A phenylalanine on one of the target's helices formed a hub of this binding site, with three side chains from a nanobody's CDR2 loop gathered against it. The target was a DUF7832 domain-containing protein from Ruminococcus, possibly a single domain of it. All structures and binding outcomes described here came from computation, not experiment.

Target sequence: MAVDKADWHWDDTEKLYRKTNNVKGELTEEQQEEIWLLASNHIGLFLRWLIDRGFNELIDESDEESCVQVREGKMSGAEYLMHILDGAFCENDIKPNVRDFAVNYYDKQYFNDYGKTCPAKDLCVPCYSFISGDDDYNALRPLIDEAYEEYCREK

Starting nanobody: QVQLQESGGGLVQAGGSLRLSCAASGSNFDDYAMGWYRQAPGKEREFVAGIFSRVPKFYADSVKGRFTISRDNDTVYLQMNSLKPEDTAVYYCAAVDWLEITSPESLAYWGQGTQVTVSS

Predicted complex (target, then binder):
């Protein structure tokens, strides 16, 4: 079962992109690629945390090289989502013993924490409006770590 | 003419559950974030939970883990579990055009509210 997908965010991301950049008519291939990454950014930051903690599930052992690239900041989590997971973040991409935490946290708290680490405006603007770097992830990681440690204490 | 109609409020004992619904009509809400605010007597209206078109969900700290927001097209729901007397308030549905947002209050549409009362 999918937790999140890039294509669920495409329409909203495209609308914001066109408004922000005053783009009319057909999108170039480069613009489309940028929109996909913007739509995936929030998913990618959570995937990076899973990969950093070794909580991600590998379907194919050849994907471990990509995980190393993500941990080293050489590949973004959004790029991993799009190129390795084909745009779909599923429950089976999470190791079984972390899955209940990850699904519940993502549904109930993640977007609050994600929003705290962004150059956020009101409400939902942090979604779809920028591409995160290492500094953004490093600000977010302690918030996710704290939520995970709290979950472990309650278990 | 935009209308938001809340339902599902009522009286419940502490520890109980209620499910609020909000039906939106009179416009295309595809570009709207939707959510719930509440106001207890003598207090300012406070944010409870919000949902974007699909996945992004936001919760006030006071309700995290107990309340769940969900959305099916132009209807938004608030499942309230483990209710406490301090959750007693009028609950308002809101819809905000997030593409035009500079302030939620400047572009928000509001329902008339539904009373939730939690007895101890």

Residues are numbered sequentially along each chain, without an antibody numbering scheme. The hub was the target's F111, met by the binder's V55, P56 and F58, while CDR3 lay against the target's helix bearing D12, K15, L16 and K19. Each round mutated the parent, meaning the best design so far.

## Round 1

A33P/F52T/S53K was predicted to bind far more weakly than the starting design. In CDR2, F52 had rested on the target's Y128 and S53 had hydrogen-bonded to its D12, while A33 in CDR1 had no steady contact. The variant could not be placed reliably, so neither the smaller threonine, the longer lysine nor the rigid proline could be singled out.

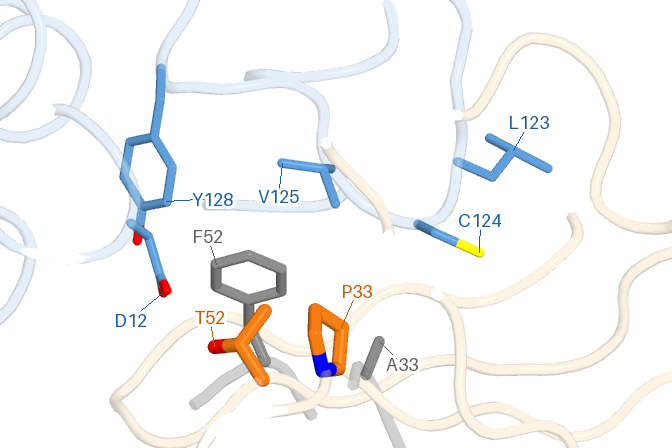
F52T and A33P near the target's D12, V125 and Y128, with old side chains gray, new ones orange and target residues blue. Only one of the repeated predictions is pictured each time, with dashes for its possible hydrogen bonds; the description keeps to bonds found in a majority of the models.

## Round 2

With P56A/K57N in CDR2, predicted affinity fell. P56 had packed against the target's H9, F111 and C127, and K57 had formed a salt bridge with its D107. No dependable binding pose emerged, perhaps because alanine offers less surface and backbone restraint than proline, and asparagine lacks lysine's charge.

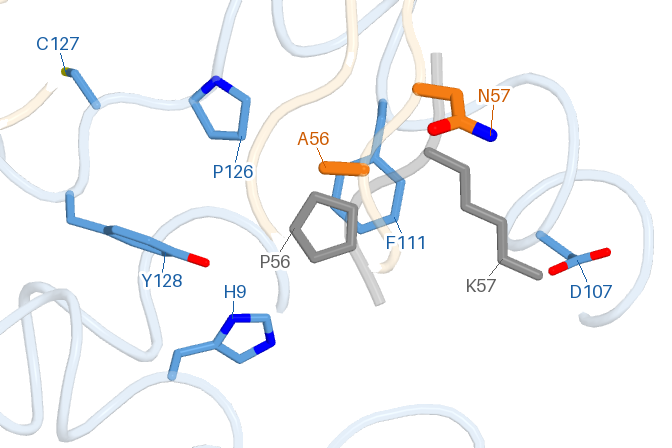
P56A and K57N beside the target's H9, D107, F111 and C127.

## Round 3

Y59F/P104F came out ahead in the prediction and became the parent. Without its hydroxyl, CDR2 residue 59 still packed on the target's K108 and kept its backbone hydrogen bond to N112. In CDR3, F104 lay against the target's D122, which proline had only grazed. That added surface may have helped, though neither mutation was tried alone. The binder's K57 lost its packing on D107 but kept the salt bridge.

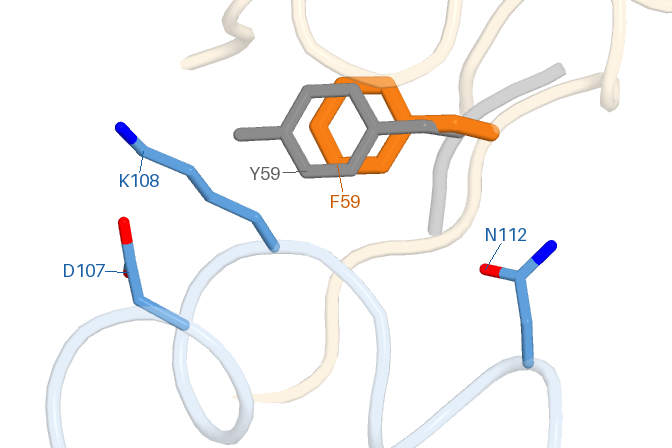
Y59F with the target's D107, K108 and N112.

## Round 4

Predicted binding was much weaker for F52E/P56M/K57Y, all in CDR2. In the parent, F52 lay on the target's C124 and V125, P56 on H9, F111 and C127, and K57 paired with D107. The variant's placement was uncertain. Putting a carboxylate against nonpolar residues and giving up the salt bridge were both plausible costs.

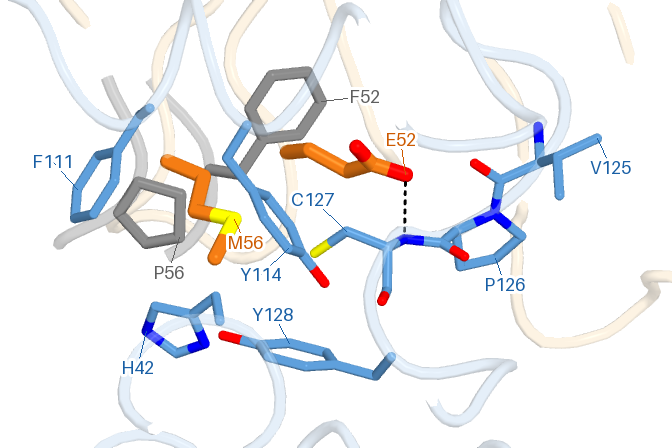
P56M and F52E near the target's F111, V125, C127 and Y128.

## Round 5

F58L/W98Y finished far behind in the prediction. In CDR2, residue 58 stayed on the target's F111 but exchanged P126 for N112 and V125. In CDR3, W98 had spanned the target's D12, L16 and V125, whereas tyrosine hydrogen-bonded to D12 and packed on D12 and Y128. The new bond apparently did not make up for shrinking two large aromatic side chains.

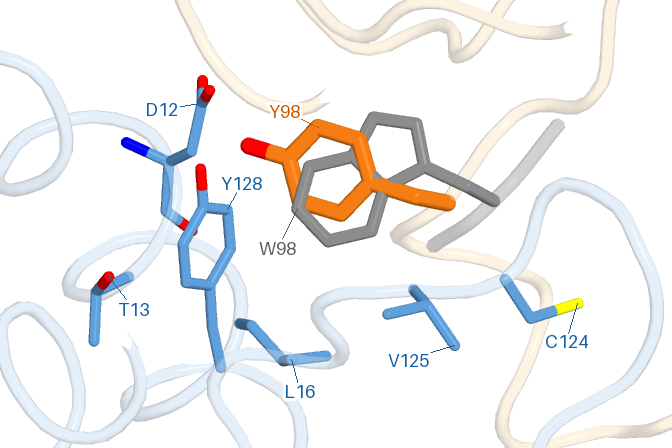
W98Y among the target's D12, L16, V125 and Y128.

## Round 6

F59K/L99F was predicted to be highly damaging. The binder's F59 had packed along the target's K108, and L99 in CDR3 against its K15 and L16. With no credible pose, explanations remained tentative: a lysine could be repelled by K108, and a phenyl ring might fit the helix poorly.

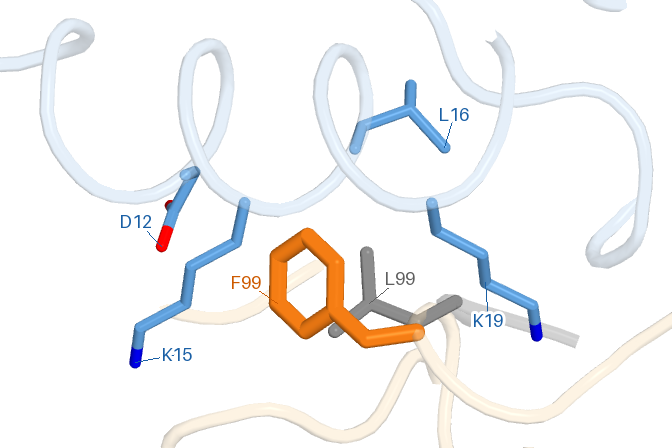
L99F beside the target's K15, L16 and K19.

## Round 7

Predicted affinity dropped with S53H/F59S/W98V. The binder adopted a different pose, in which H53 still hydrogen-bonded to the target's D12 and also packed on it. S59 lost the contacts with the target's K108 and N112, merely brushing P119 and A120, and V98 retained only L16. Removing two aromatic anchors may have let the binder move.

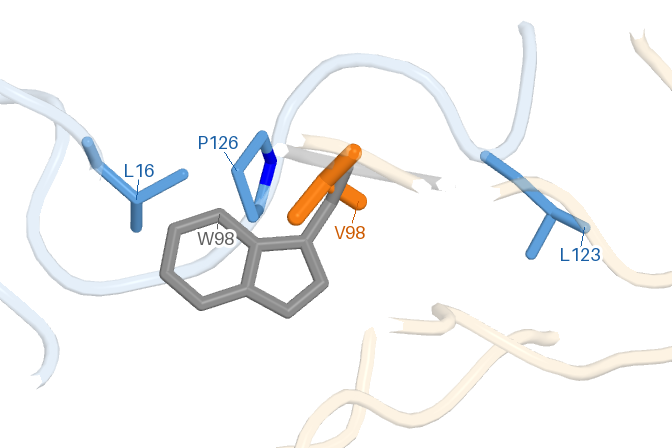
W98V with the target's L16, L123 and P126, the old binder overlaid on the new pose.

## Round 8

The prediction put R54Q/L99N well behind the parent, by a large margin. R54 in CDR2 had lain on the target's W8, and L99 on its K15 and L16. No trustworthy pose resulted. Both replacements were shorter, neutral amides, probably less suited to covering an indole ring or the hydrocarbon parts of a helix.

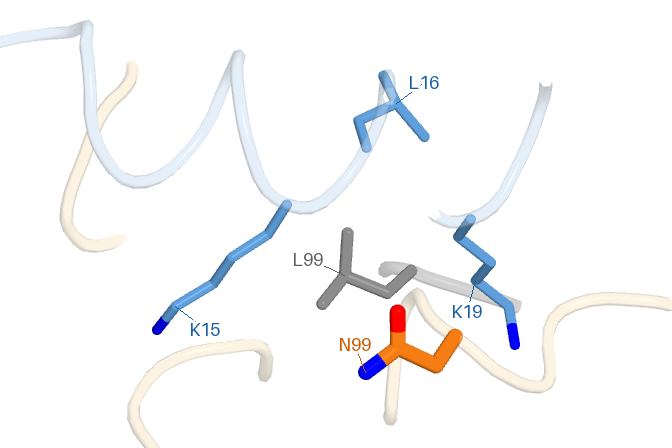
L99N near the target's K15, L16 and K19, the variant overlaid on the parent's pose.

## Round 9

D31Q/K57G/F104K was predicted to bind more weakly. It removed two salt bridges, from D31 in CDR1 to the target's K15 and from K57 to its D107, along with F104's packing on D122. Q31 and K104 found no steady partners, and G57 only skimmed the target's N112. The pose shifted, bringing the binder's A33, Y37 and F47 onto the target's L123 but pulling F59 off K108, evidently a poor exchange.

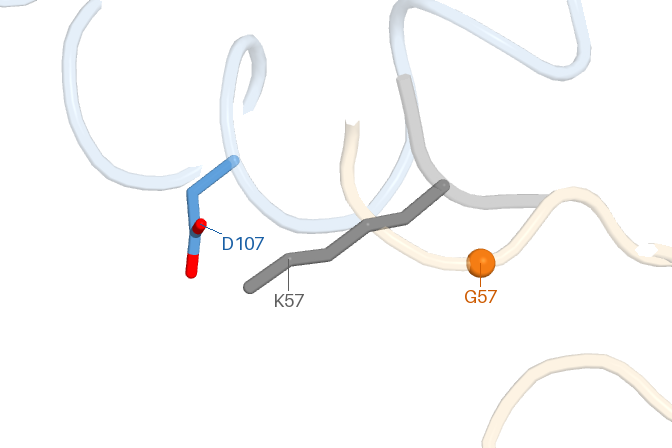
K57G next to the target's D107.

## Round 10

F52L/I101M/L107F was predicted to bind more tightly and was carried forward. The binder's residue 52 moved from the target's C124 and V125 to Y128 on the same loop. In CDR3, M101 packed on the target's C124, where isoleucine had scarcely reached L123, and residue 107 made no steady contact in either form. Leucine and flexible methionine may have shared this largely nonpolar loop more comfortably, but their contributions were not separated.

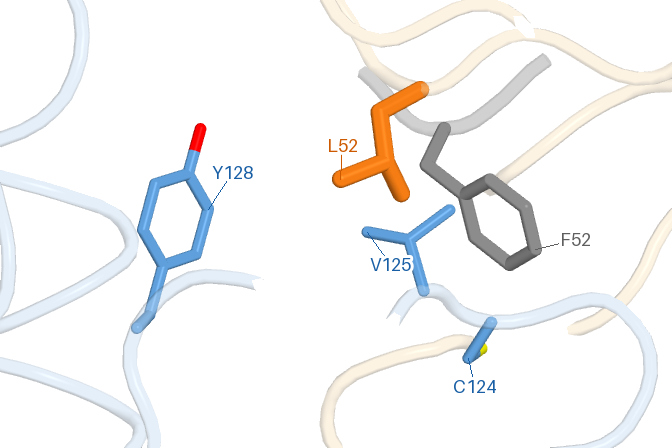
F52L against the target's C124, V125 and Y128.

## Round 11

Predicted affinity fell steeply with L52I/S53P in CDR2. L52 had touched the target's Y128 and S53 had bonded to its D12, but the variant had no well-defined pose. Proline cannot donate a hydrogen bond, and next to a β-branched isoleucine it may also have distorted the loop.

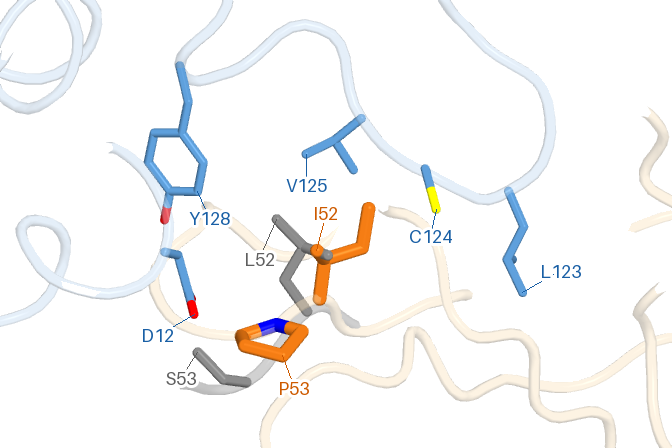
L52I and S53P near the target's D12 and Y128, the variant overlaid on the parent's pose.

## Round 12

G35R/S53D/K57W came out far behind in the prediction. R35 in CDR1 gained a hydrogen bond to the backbone of the target's C124, and W57 traded the D107 salt bridge for packing on H42, F111, C127 and Y128. However, D53 placed a negative charge beside the target's D12, where serine had hydrogen-bonded. The pose shifted, taking the binder's R54 and V55 off the target's W8. Repulsion and lost anchors probably outweighed the new contacts.

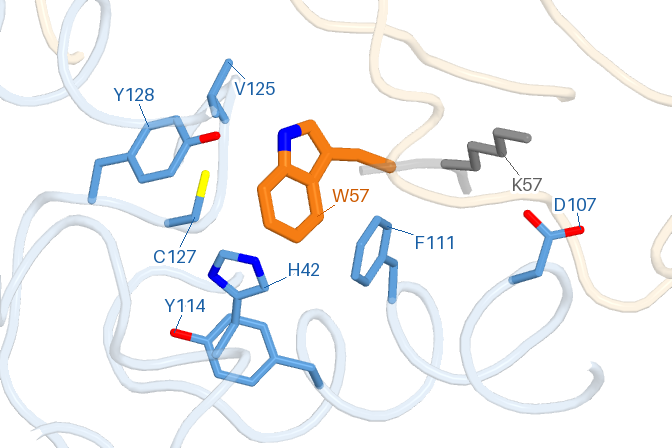
K57W amid the target's H42, D107, F111, C127 and Y128.

## Round 13

For L99E/T102P in CDR3, predicted binding was weaker. Like leucine, E99 packed on the target's K15 and made a backbone hydrogen bond to K19, but it formed no salt bridge with either. P102 lightly touched the target's L123 to V125, where threonine had no steady contact, and neighboring M101 lost its hold on C124. These small differences did not clearly explain the result.

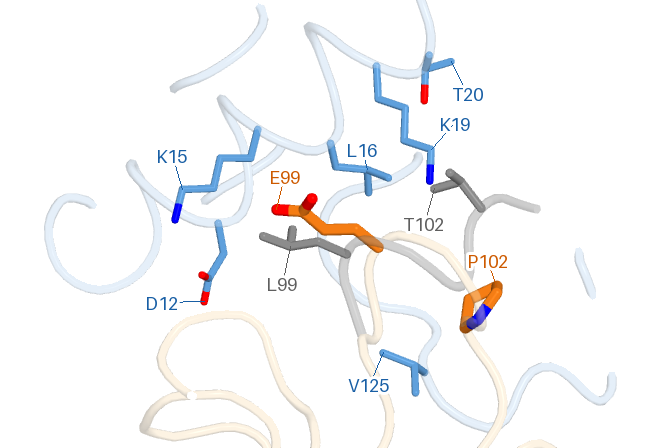
L99E and T102P near the target's K15, K19 and V125.

## Round 14

F29I/V55M was predicted to be advantageous and became the parent. Residue 29 in CDR1 had no steady contact before or after. In CDR2, M55 kept valine's contacts with the target's D4 and F111 and reached Y106 in place of W8 and H9. The binder's P56 left H9 and gained V125 and Y128, L52 gained D12, and M101 lost C124. Methionine's longer reach may have reseated CDR2, although an indirect effect of F29I could not be excluded.

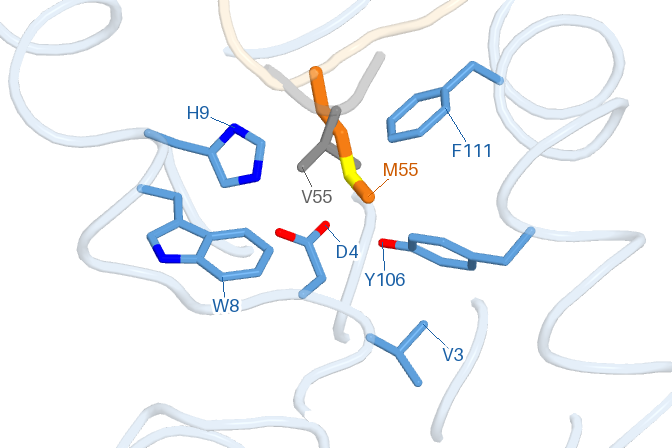
V55M among the target's D4, W8, H9, Y106 and F111.

## Round 15

P56M/S106D lowered predicted affinity. M56 kept the target's F111, C127 and Y128 but swapped V125 for H42, while the binder's residue 106 in CDR3 stayed out of steady contact. M55 slid from the target's Y106 to W8 and H9, and L52 lost D12 and V125. This suggested that compact proline had helped position its neighbors.

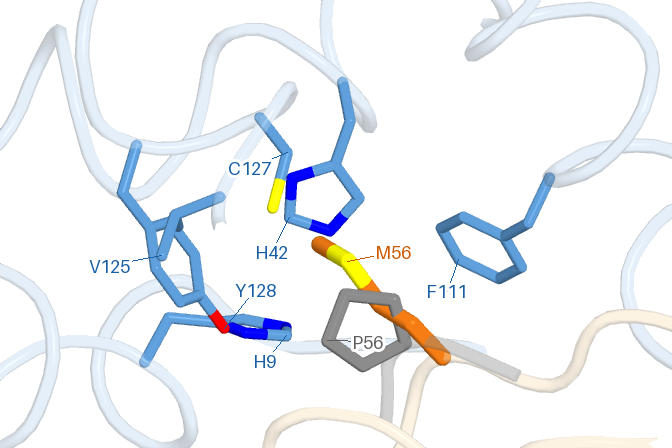
P56M with the target's H42, F111, V125, C127 and Y128.

## Round 16

D30N/D31L in CDR1 was predicted to bind more weakly. D31 had formed a salt bridge with the target's K15, which leucine only brushed, and N30 lost D30's faint contact with that lysine. Removing both negative charges beside a positive one was the likely cost.

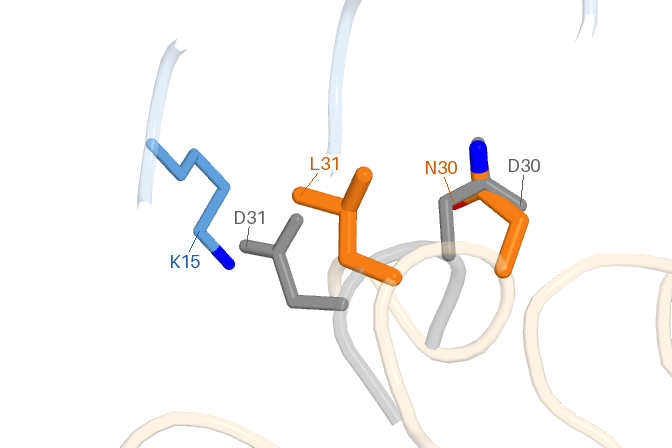
D31L and D30N by the target's K15, the old binder overlaid on the new pose.

## What the predictions favor

The round 14 design was the best overall, carrying F29I/F52L/V55M/Y59F/I101M/P104F/L107F. Its modelled interface was confident, and its predicted binding was far stronger than the starting design's.

Final nanobody: QVQLQESGGGLVQAGGSLRLSCAASGSNIDDYAMGWYRQAPGKEREFVAGILSRMPKFFADSVKGRFTISRDNDTVYLQMNSLKPEDTAVYYCAAVDWLEMTSFESFAYWGQGTQVTVSS

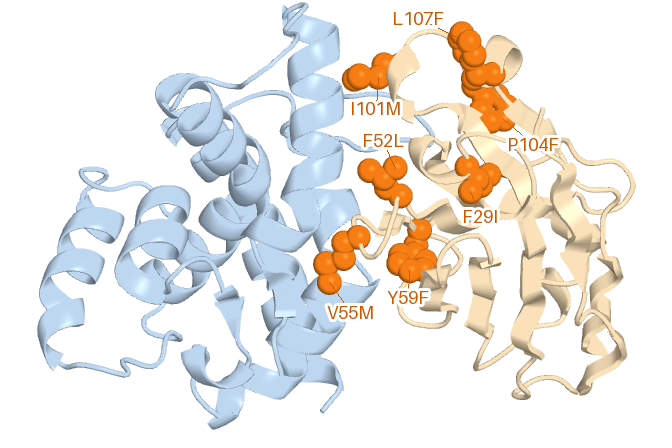
The final complex, with the target pale blue, the binder pale orange and side chains that differ from the start as orange spheres.

Mutations always came in groups, so preferences at single positions are inferences. The predictions favored a nonpolar CDR2 core, with methionine at 55, proline at 56 and phenylalanine at 58 around the target's F111. Leucine at 52 met the target's D12 and V125, and phenylalanine at 59 lay along its K108. In CDR3, they favored tryptophan at 98, bridging the target's L16 and its V125 to Y128 loop, and leucine at 99 against K15 and L16.

Around this core, they favored complementary charges: the binder's D31, K57 and E100 paired with the target's K15, D107 and K19, respectively. A small hydrogen-bond donor at 53 suited the target's D12, and arginine at 54 covered its W8.

The changes to avoid, as judged by predicted binding, were those found in losing variants: shrinking the aromatics at 58, 59 or 98, replacing P56 or L99, breaking the salt bridges at 31 or 57, and putting an acid or proline at 53.